User: The target is an Lrp/AsnC ligand binding domain-containing protein from Phyllobacteriaceae: MKPVFVQLRCQPGKTYEVADALYKREIASELYSTSGDYDLLLKVYIEDGVDVGKFINDNVANIPGIVRSLTTLTFRAF
The starting binder is a nanobody: QVQLVESGGGLVQAEGSLRLSCLVSGDVSFTDNVGWYRQAPGKQREFVARILILNRAKYADSVRGRFTISKDNSKKTLYLQMGSLQPEDTAVYYCRLDDYDSYWGQGTQVTVSS

Computed backbone of the complex, before any changes:
Amino acid sequence: MKPVFVQLRCQPGKTYEVADALYKREIASELYSTSGDYDLLLKVYIEDGVDVGKFINDNVANIPGIVRSLTTLTFRAF
Amino acid sequence: QVQLVESGGGLVQAEGSLRLSCLVSGDVSFTDNVGWYRQAPGKQREFVARILILNRAKYADSVRGRFTISKDNSKKTLYLQMGSLQPEDTAVYYCRLDDYDSYWGQGTQVTVSS
């Protein structure tokens, strides 16, 4: 499995609620609060053959309090 | 060379307990993508458990509440504590590490007698 990274912008005051929801969904391998244009950086492993876009929509993007997201696929570590 | 070596399997009576270990060695990061799979005779290999953030884990529904996955980063060792074992848990148990490549151990046999 290759890791997928998701940056999340949250509504003001909602970042901890979103983080808690991600914990409870049992998907987060890593989760960080971040500065800049996004509030959270999420790392997930997605099983081979699973539609990444659908997985993110069903398990991440539907959490109340998320304004927008950016999904980054990865191909290799250096 | 990357090597994963499972141990702790054996024969146990139903309702018994076992603890599996997987020692990881070689030039690979032992971090956040390690887990356990199993294969019963005549069946496909199936997911058992995977490490998640902050001492959380993902479990297959069939083992949730009975099995506990953990790791020790300093020893590069992954554990599976198996409780309330049933004959249906009889399988070869494999540890797996994903670091863009997938690495598998050779497996350890767990046999649960009724």
């Amino acid at each position: 499995m290759k890791p997928v990274f998701v940056q999340l912008r949250c509504q003001p005051g909602k970042t901890y609620e979103v983080a808690d929801a991600l914990y409870k969904r049992e998907i987060a391998s890593e989760l960080y609060s971040t500065s800049g244009d996004y509030d959270l950086l999420l790392k997930v492993y997605i099983e081979d053959g699973v539609d990444v876009g659908k997985f993110i929509n069903d398990n991440v993007a539907n959490i109340p309090g998320i304004v927008r997201s950016l999904t980054t696929l990865t191909f290799r570590a250096f | 060379q990357v090597q994963l070596v499972e141990s702790g399997g054996g024969l146990v009576q139903a309702e018994g307990s076992l603890r599996l270990s997987c020692l990881v060695s070689g030039d690979v990061s032992f971090t956040d993508n390690v887990g356990w799979y199993r294969q019963a005779p005549g069946k496909q290999r199936e997911f058992v458990a995977r490490i998640l953030i902050l001492n959380r884990a993902k479990y297959a529904d069939s083992v949730r509440g009975r099995f506990t996955i953990s790791k020790d980063n300093s020893k590069k060792t992954l554990y599976l504590q198996m409780g309330s074992l049933q004959p249906e848990d009889t399988a070869v148990y494999y540890c797996r590490l994903d670091d863009y490549d997938s690495y598998w151990g050779q497996g350890t046999q767990v046999t649960v007698s009724s």
Where is the site?

Reply: It spans the target's N-terminus, the stretch from helical Ala19 and Tyr23 through a loop to strand residues Ser29–Leu31, Lys43–Asp48, and Thr74–Ala77. All structures and outcomes here are computed, not measured. Numbering runs sequentially along each chain, without an antibody scheme.

User: What does K58L do in the binder's CDR2?

Reply: The starting design has no reliable placement, so Lys58 has no assignable partners. Predicted binding is weaker. The variant is also unplaced, leaving the cause unclear.

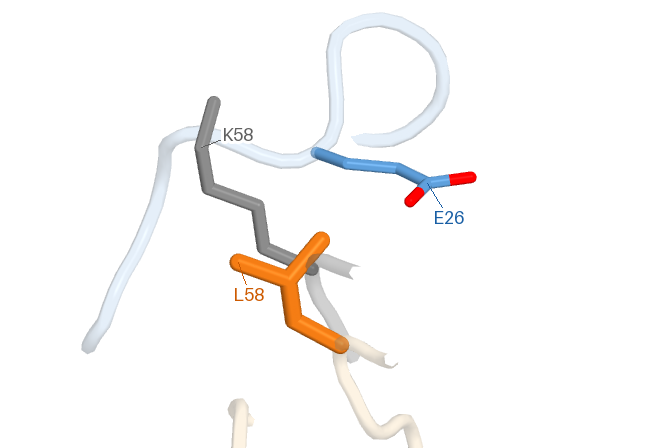
K58L near target Glu26, with the old side chain gray, the new one orange and target residues blue. In every panel, a dashed line is a polar contact in that particular model; some don't hold up in repeat predictions, and the text doesn't count them.

User: And N33F/L52K, in CDR1 and CDR2?

Reply: Neither original residue has trustworthy contacts. The pair is inferior by the score, and docking remains uncertain, so neither substitution can be singled out.

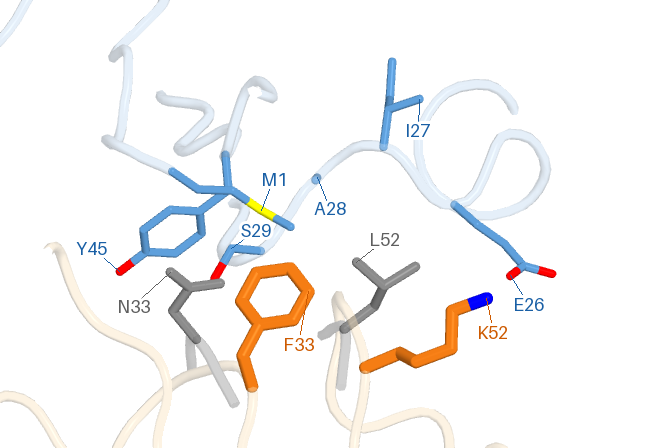
N33F/L52K with target Met1, Glu26–Ser29 and Tyr45.

User: What about L52I?

Reply: Leu52's partners are still undefined. This is a poorer predicted binder, with no dependable structure to explain why. The starting design remains the parent.

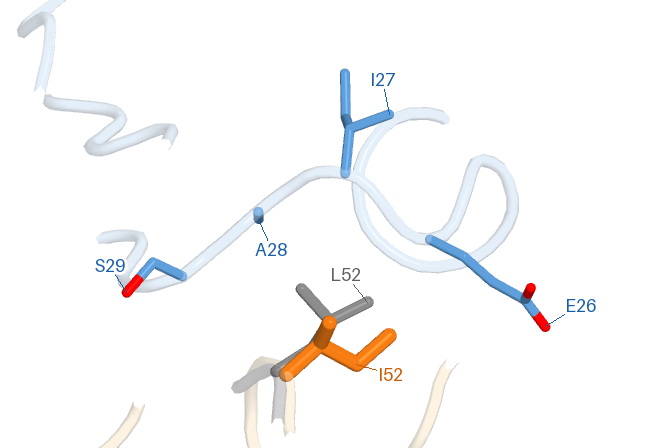
L52I beside target Glu26–Ser29.

User: How does Y100W fare in CDR3?

Reply: Tyr100 has no established contacts. The predicted effect is positive, and this variant becomes the parent. A credible complex emerges, with Trp100 against target Lys2, Pro3 and Thr74–Ala77, hydrogen bonding to Thr74. Its broad ring may help bridge the target's two termini.

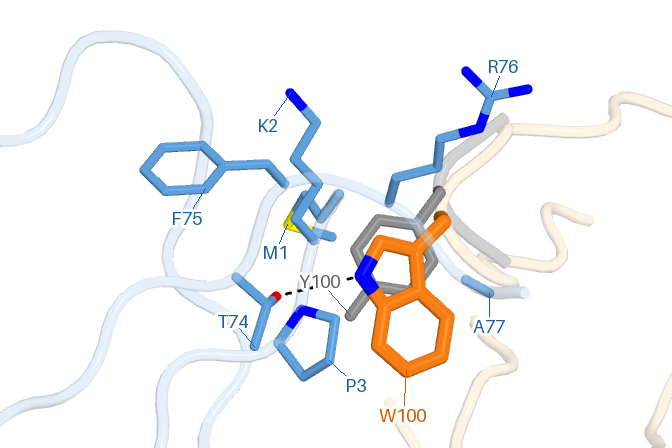
Y100W with target Met1–Pro3 and Thr74–Ala77.

User: What happens with R56V in CDR2?

Reply: Arg56 lies against target Tyr23, hydrogen bonds to its backbone and forms a salt bridge with Glu26. The variant is much less likely to bind, by the model. It loses its defined placement, perhaps because valine's side chain offers no polar group here.

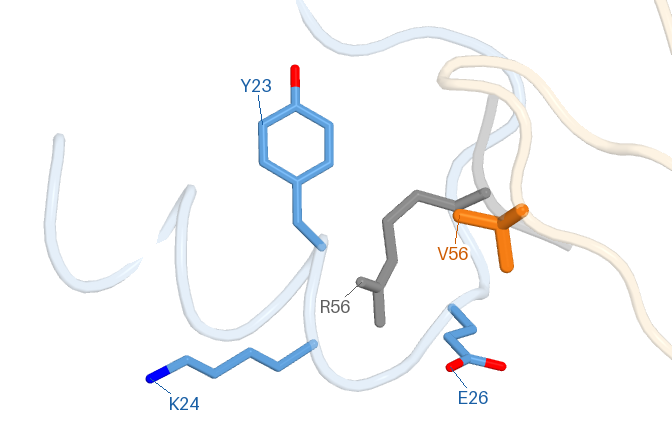
R56V near target Tyr23, Lys24 and Glu26.

User: And L52E?

Reply: Leu52 now rests on the target's Glu26–Ala28 loop. Predicted binding is far weaker, and no reliable complex forms. Glutamate probably suits neither the nonpolar contact nor the negative charge of Glu26.

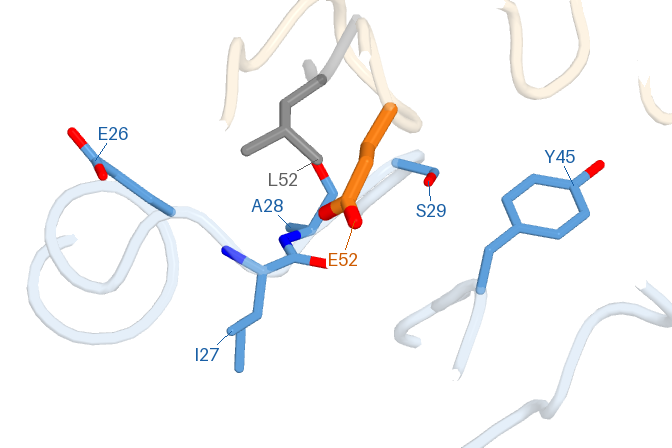
L52E laid onto the earlier design's pose, with target Glu26–Ser29 and Tyr45.

User: What does A57N/W100Y do?

Reply: Ala57 in CDR2 grazes target Glu26, while Trp100 covers both termini. The predicted effect is roughly neutral, so the parent stays. Asn57 remains peripheral, and Tyr100 keeps tryptophan's contacts, including the hydrogen bond. Binder Arg50 gains contact with Tyr45 and Arg96 pairs with Glu47, while binder Tyr37 loses its packing against Glu47. Either aromatic seems workable at position 100, at least alongside Asn57.

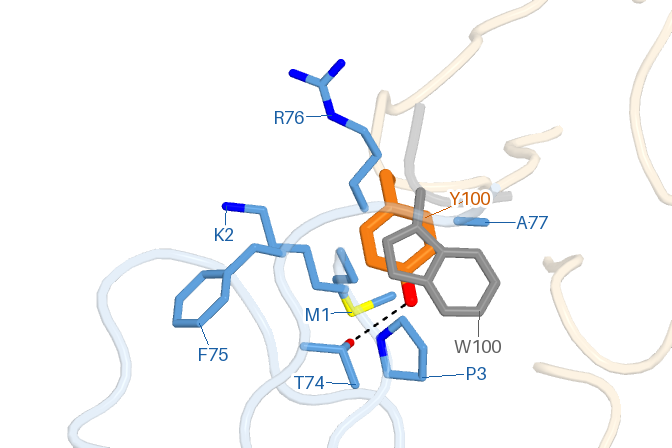
W100Y with target Met1–Pro3 and Thr74–Ala77.

User: How about D32S/S102R?

Reply: Asp32 in CDR1 lightly brushes target Ser29 and Tyr45, and Ser102 in CDR3 hydrogen bonds to the Met1 backbone. The pair is far inferior by the score, and its placement becomes uncertain. Arginine may crowd Met1, or the lost aspartate may matter; this trial cannot separate them.

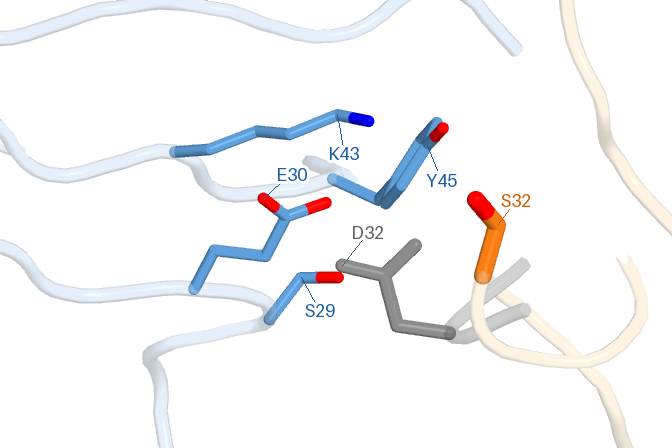
D32S near target Ser29, Glu30, Lys43 and Tyr45.

User: And R96S in CDR3?

Reply: Arg96 leans against target Met1. The variant is a much poorer predicted binder, without a dependable docking position. Serine is probably too short to reach Met1, and it removes a positive charge near acidic Glu47 and Asp48.

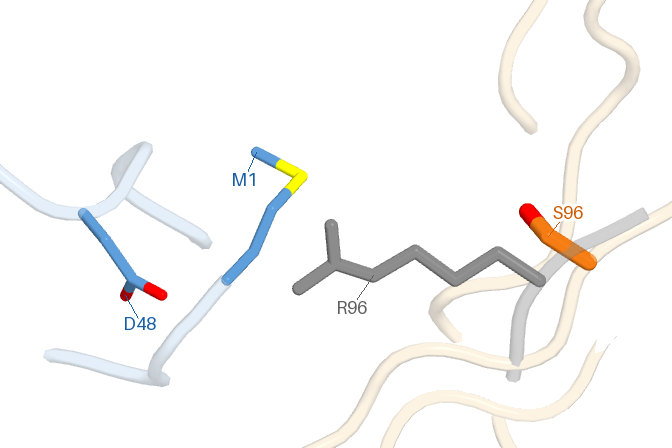
R96S with target Met1 and Asp48.

User: What comes of R50K/I53Y in CDR2?

Reply: Arg50 skims target Met1, Tyr45 and Glu47. Ile53 contacts Tyr23, Ala28, Glu30 and Leu31, with a backbone-to-backbone hydrogen bond to Ala28. Predicted binding is stronger, and both substitutions enter the parent. Lys50 just brushes Tyr45 and Glu47, Tyr53 keeps isoleucine's partners, and binder Arg56 gains packing against Glu26. The ring may fill the space better, but neither substitution is isolated.

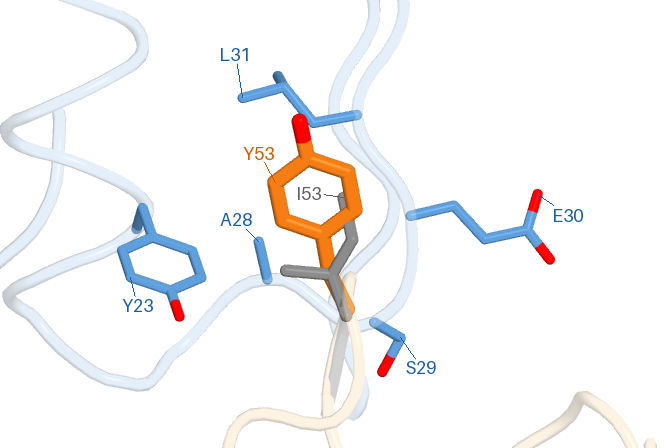
I53Y with target Tyr23 and Ala28–Leu31.

User: What about L52S?

Reply: Leu52 sits against target Glu26 and Ala28. The predicted effect is strongly negative, and the model can no longer place the binder reliably. Given the glutamate and isoleucine results, both leucine's greasy surface and its shape probably matter.

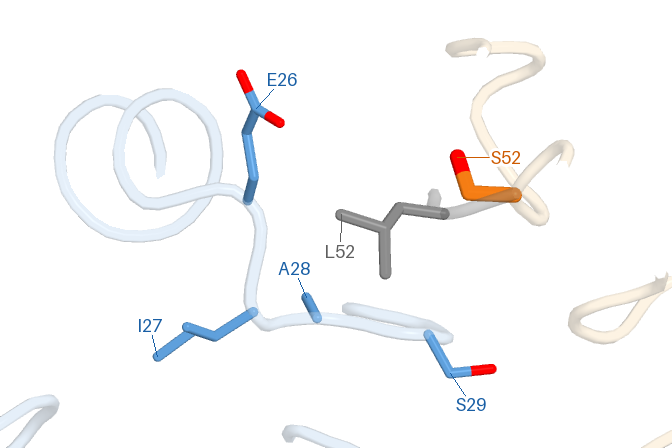
L52S beside target Glu26–Ser29.

User: And D98T in CDR3?

Reply: Asp98 touches target Met1 and Tyr45 and hydrogen bonds to the Met1 backbone. By the model, this variant is far less likely to bind. No convincing complex remains, possibly because neutral, branched threonine cannot reproduce the carboxylate's hold on the N-terminus.

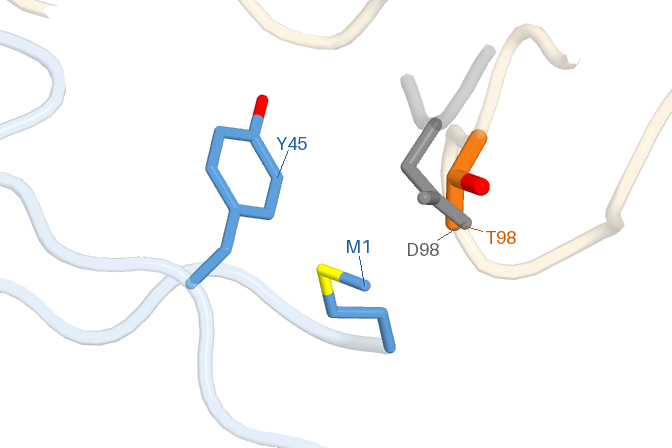
D98T with target Met1 and Tyr45.

User: How does L54R fare in CDR2?

Reply: Leu54 lies against target Tyr23. The variant is superior by the score and becomes the parent. Arg54 keeps that contact, while binder Leu52 regains Ile27 and binder Lys58 meets Glu26. Arginine may cover the aromatic ring while tolerating solvent better, though the gain could also come from the neighbouring contacts.

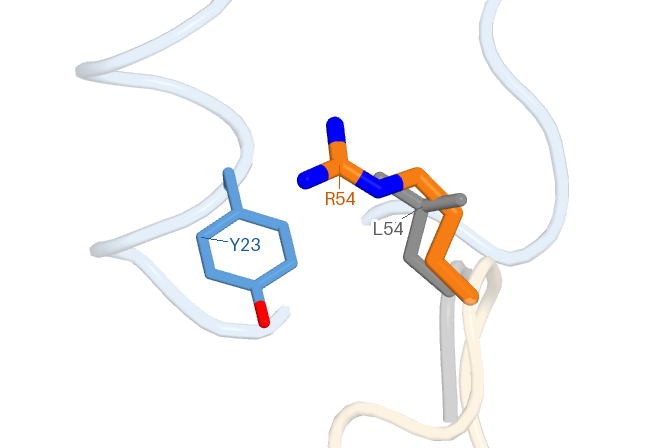
L54R beside target Tyr23.

User: What does R56N do?

Reply: In this parent, Arg56 touches target Tyr23 and Glu26 and keeps the Glu26 salt bridge. Predicted binding is much stronger, so Asn56 is carried forward. It gives up the bridge but lies against Tyr23 and hydrogen bonds to its backbone, and binder Arg54 adds a bond to Tyr23 through its own backbone. A short polar side chain probably lets CDR2 settle more snugly, which also fits the loss with nonpolar valine.

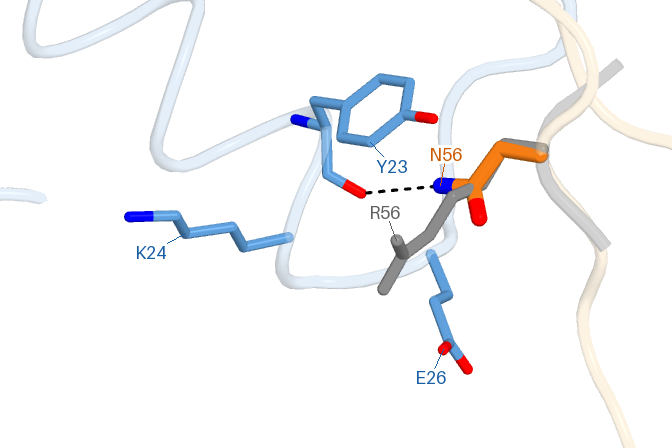
R56N near target Tyr23, Lys24 and Glu26.

User: And Y53I/N56R?

Reply: Tyr53 contacts target Tyr23 and Ala28–Leu31, while Asn56 bonds to the Tyr23 backbone. The double reversion is a poorer predicted binder, and the parent stays. Ile53 keeps the Ala28 backbone bond but loses Ser29, and Arg56 touches Tyr23 without hydrogen bonding. Binder Arg54 loses its Tyr23 bond and Leu52 leaves Ile27. CDR2 seems to loosen, though each substitution's share is unknown.

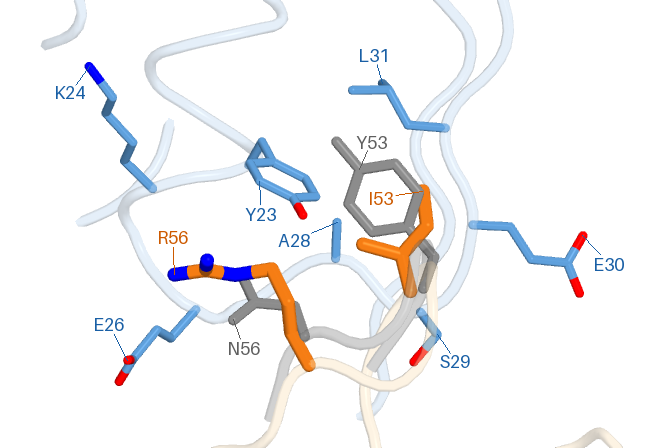
Y53I/N56R with target Tyr23, Lys24, Glu26 and Ala28–Leu31.

User: What about D32N/Y53F?

Reply: Asp32 now forms a salt bridge with target Lys43 and a hydrogen bond to Tyr45, despite like-charged Glu30 nearby. Tyr53 lies along Tyr23 and Ala28–Leu31. The predicted effect is negative. Asn32 only grazes Lys43, while Phe53 reaches Leu22 and adds a backbone bond to Ser29. The binder also loses Tyr37's packing against Glu47, Leu52's against Ile27, and Arg54's bond to Tyr23. The missing salt bridge is a plausible cause, but the missing hydroxyl could contribute.

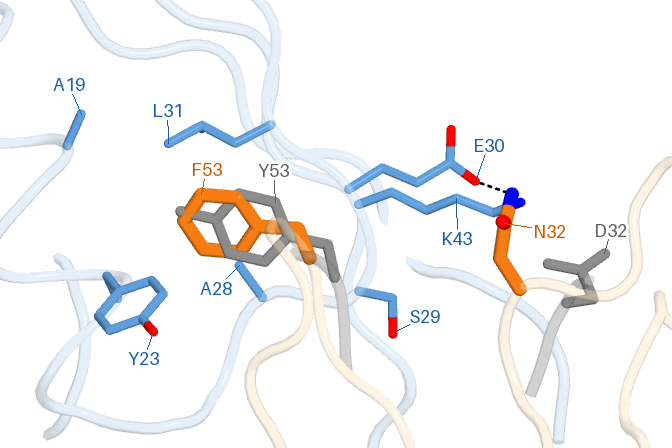
D32N/Y53F with target Ala19, Tyr23, Ala28–Leu31 and Lys43.

User: Which design is best overall, and what does this target want?

Reply: The best carries R50K/I53Y/L54R/R56N/Y100W. It is a far better predicted binder than the start and has a confidently modelled interface.

Its sequence is: QVQLVESGGGLVQAEGSLRLSCLVSGDVSFTDNVGWYRQAPGKQREFVAKILYRNNAKYADSVRGRFTISKDNSKKTLYLQMGSLQPEDTAVYYCRLDDWDSYWGQGTQVTVSS

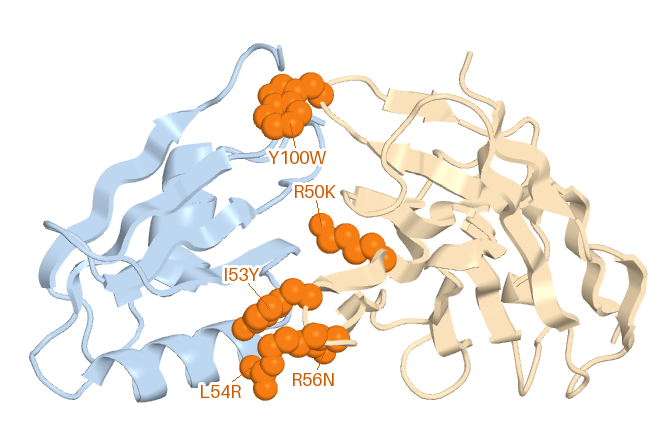
The final complex, with the target pale blue, the binder pale orange and side chains that differ from the start as orange spheres.

Reply: The predictions favor a CDR2 fitted closely to the target's Tyr23–Leu31 stretch. That means leucine at binder position 52 against Glu26–Ala28, arginine at 54 against Tyr23, and a short polar asparagine at 56 bonding to the Tyr23 backbone. Tyr53, with its backbone bond to Ala28, and Lys50, bonding to the Tyr45 backbone, are supported as a pair.

In CDR3, they favor an aromatic at 100 across the target's termini, with tryptophan ahead in the direct comparison. Arg96, Asp98 and Ser102 surround target Met1, and Arg96 also pairs with Asp48. Elsewhere, binder Asp32 pairs with Lys43, while framework Tyr37 and Arg64 engage Glu47 and Glu26.

The predictions argue against glutamate, serine or isoleucine at 52, valine at 56, serine at 96 and threonine at 98. Removing Asp32's charge or enlarging Ser102 also looks risky, though both changes appear only alongside another substitution.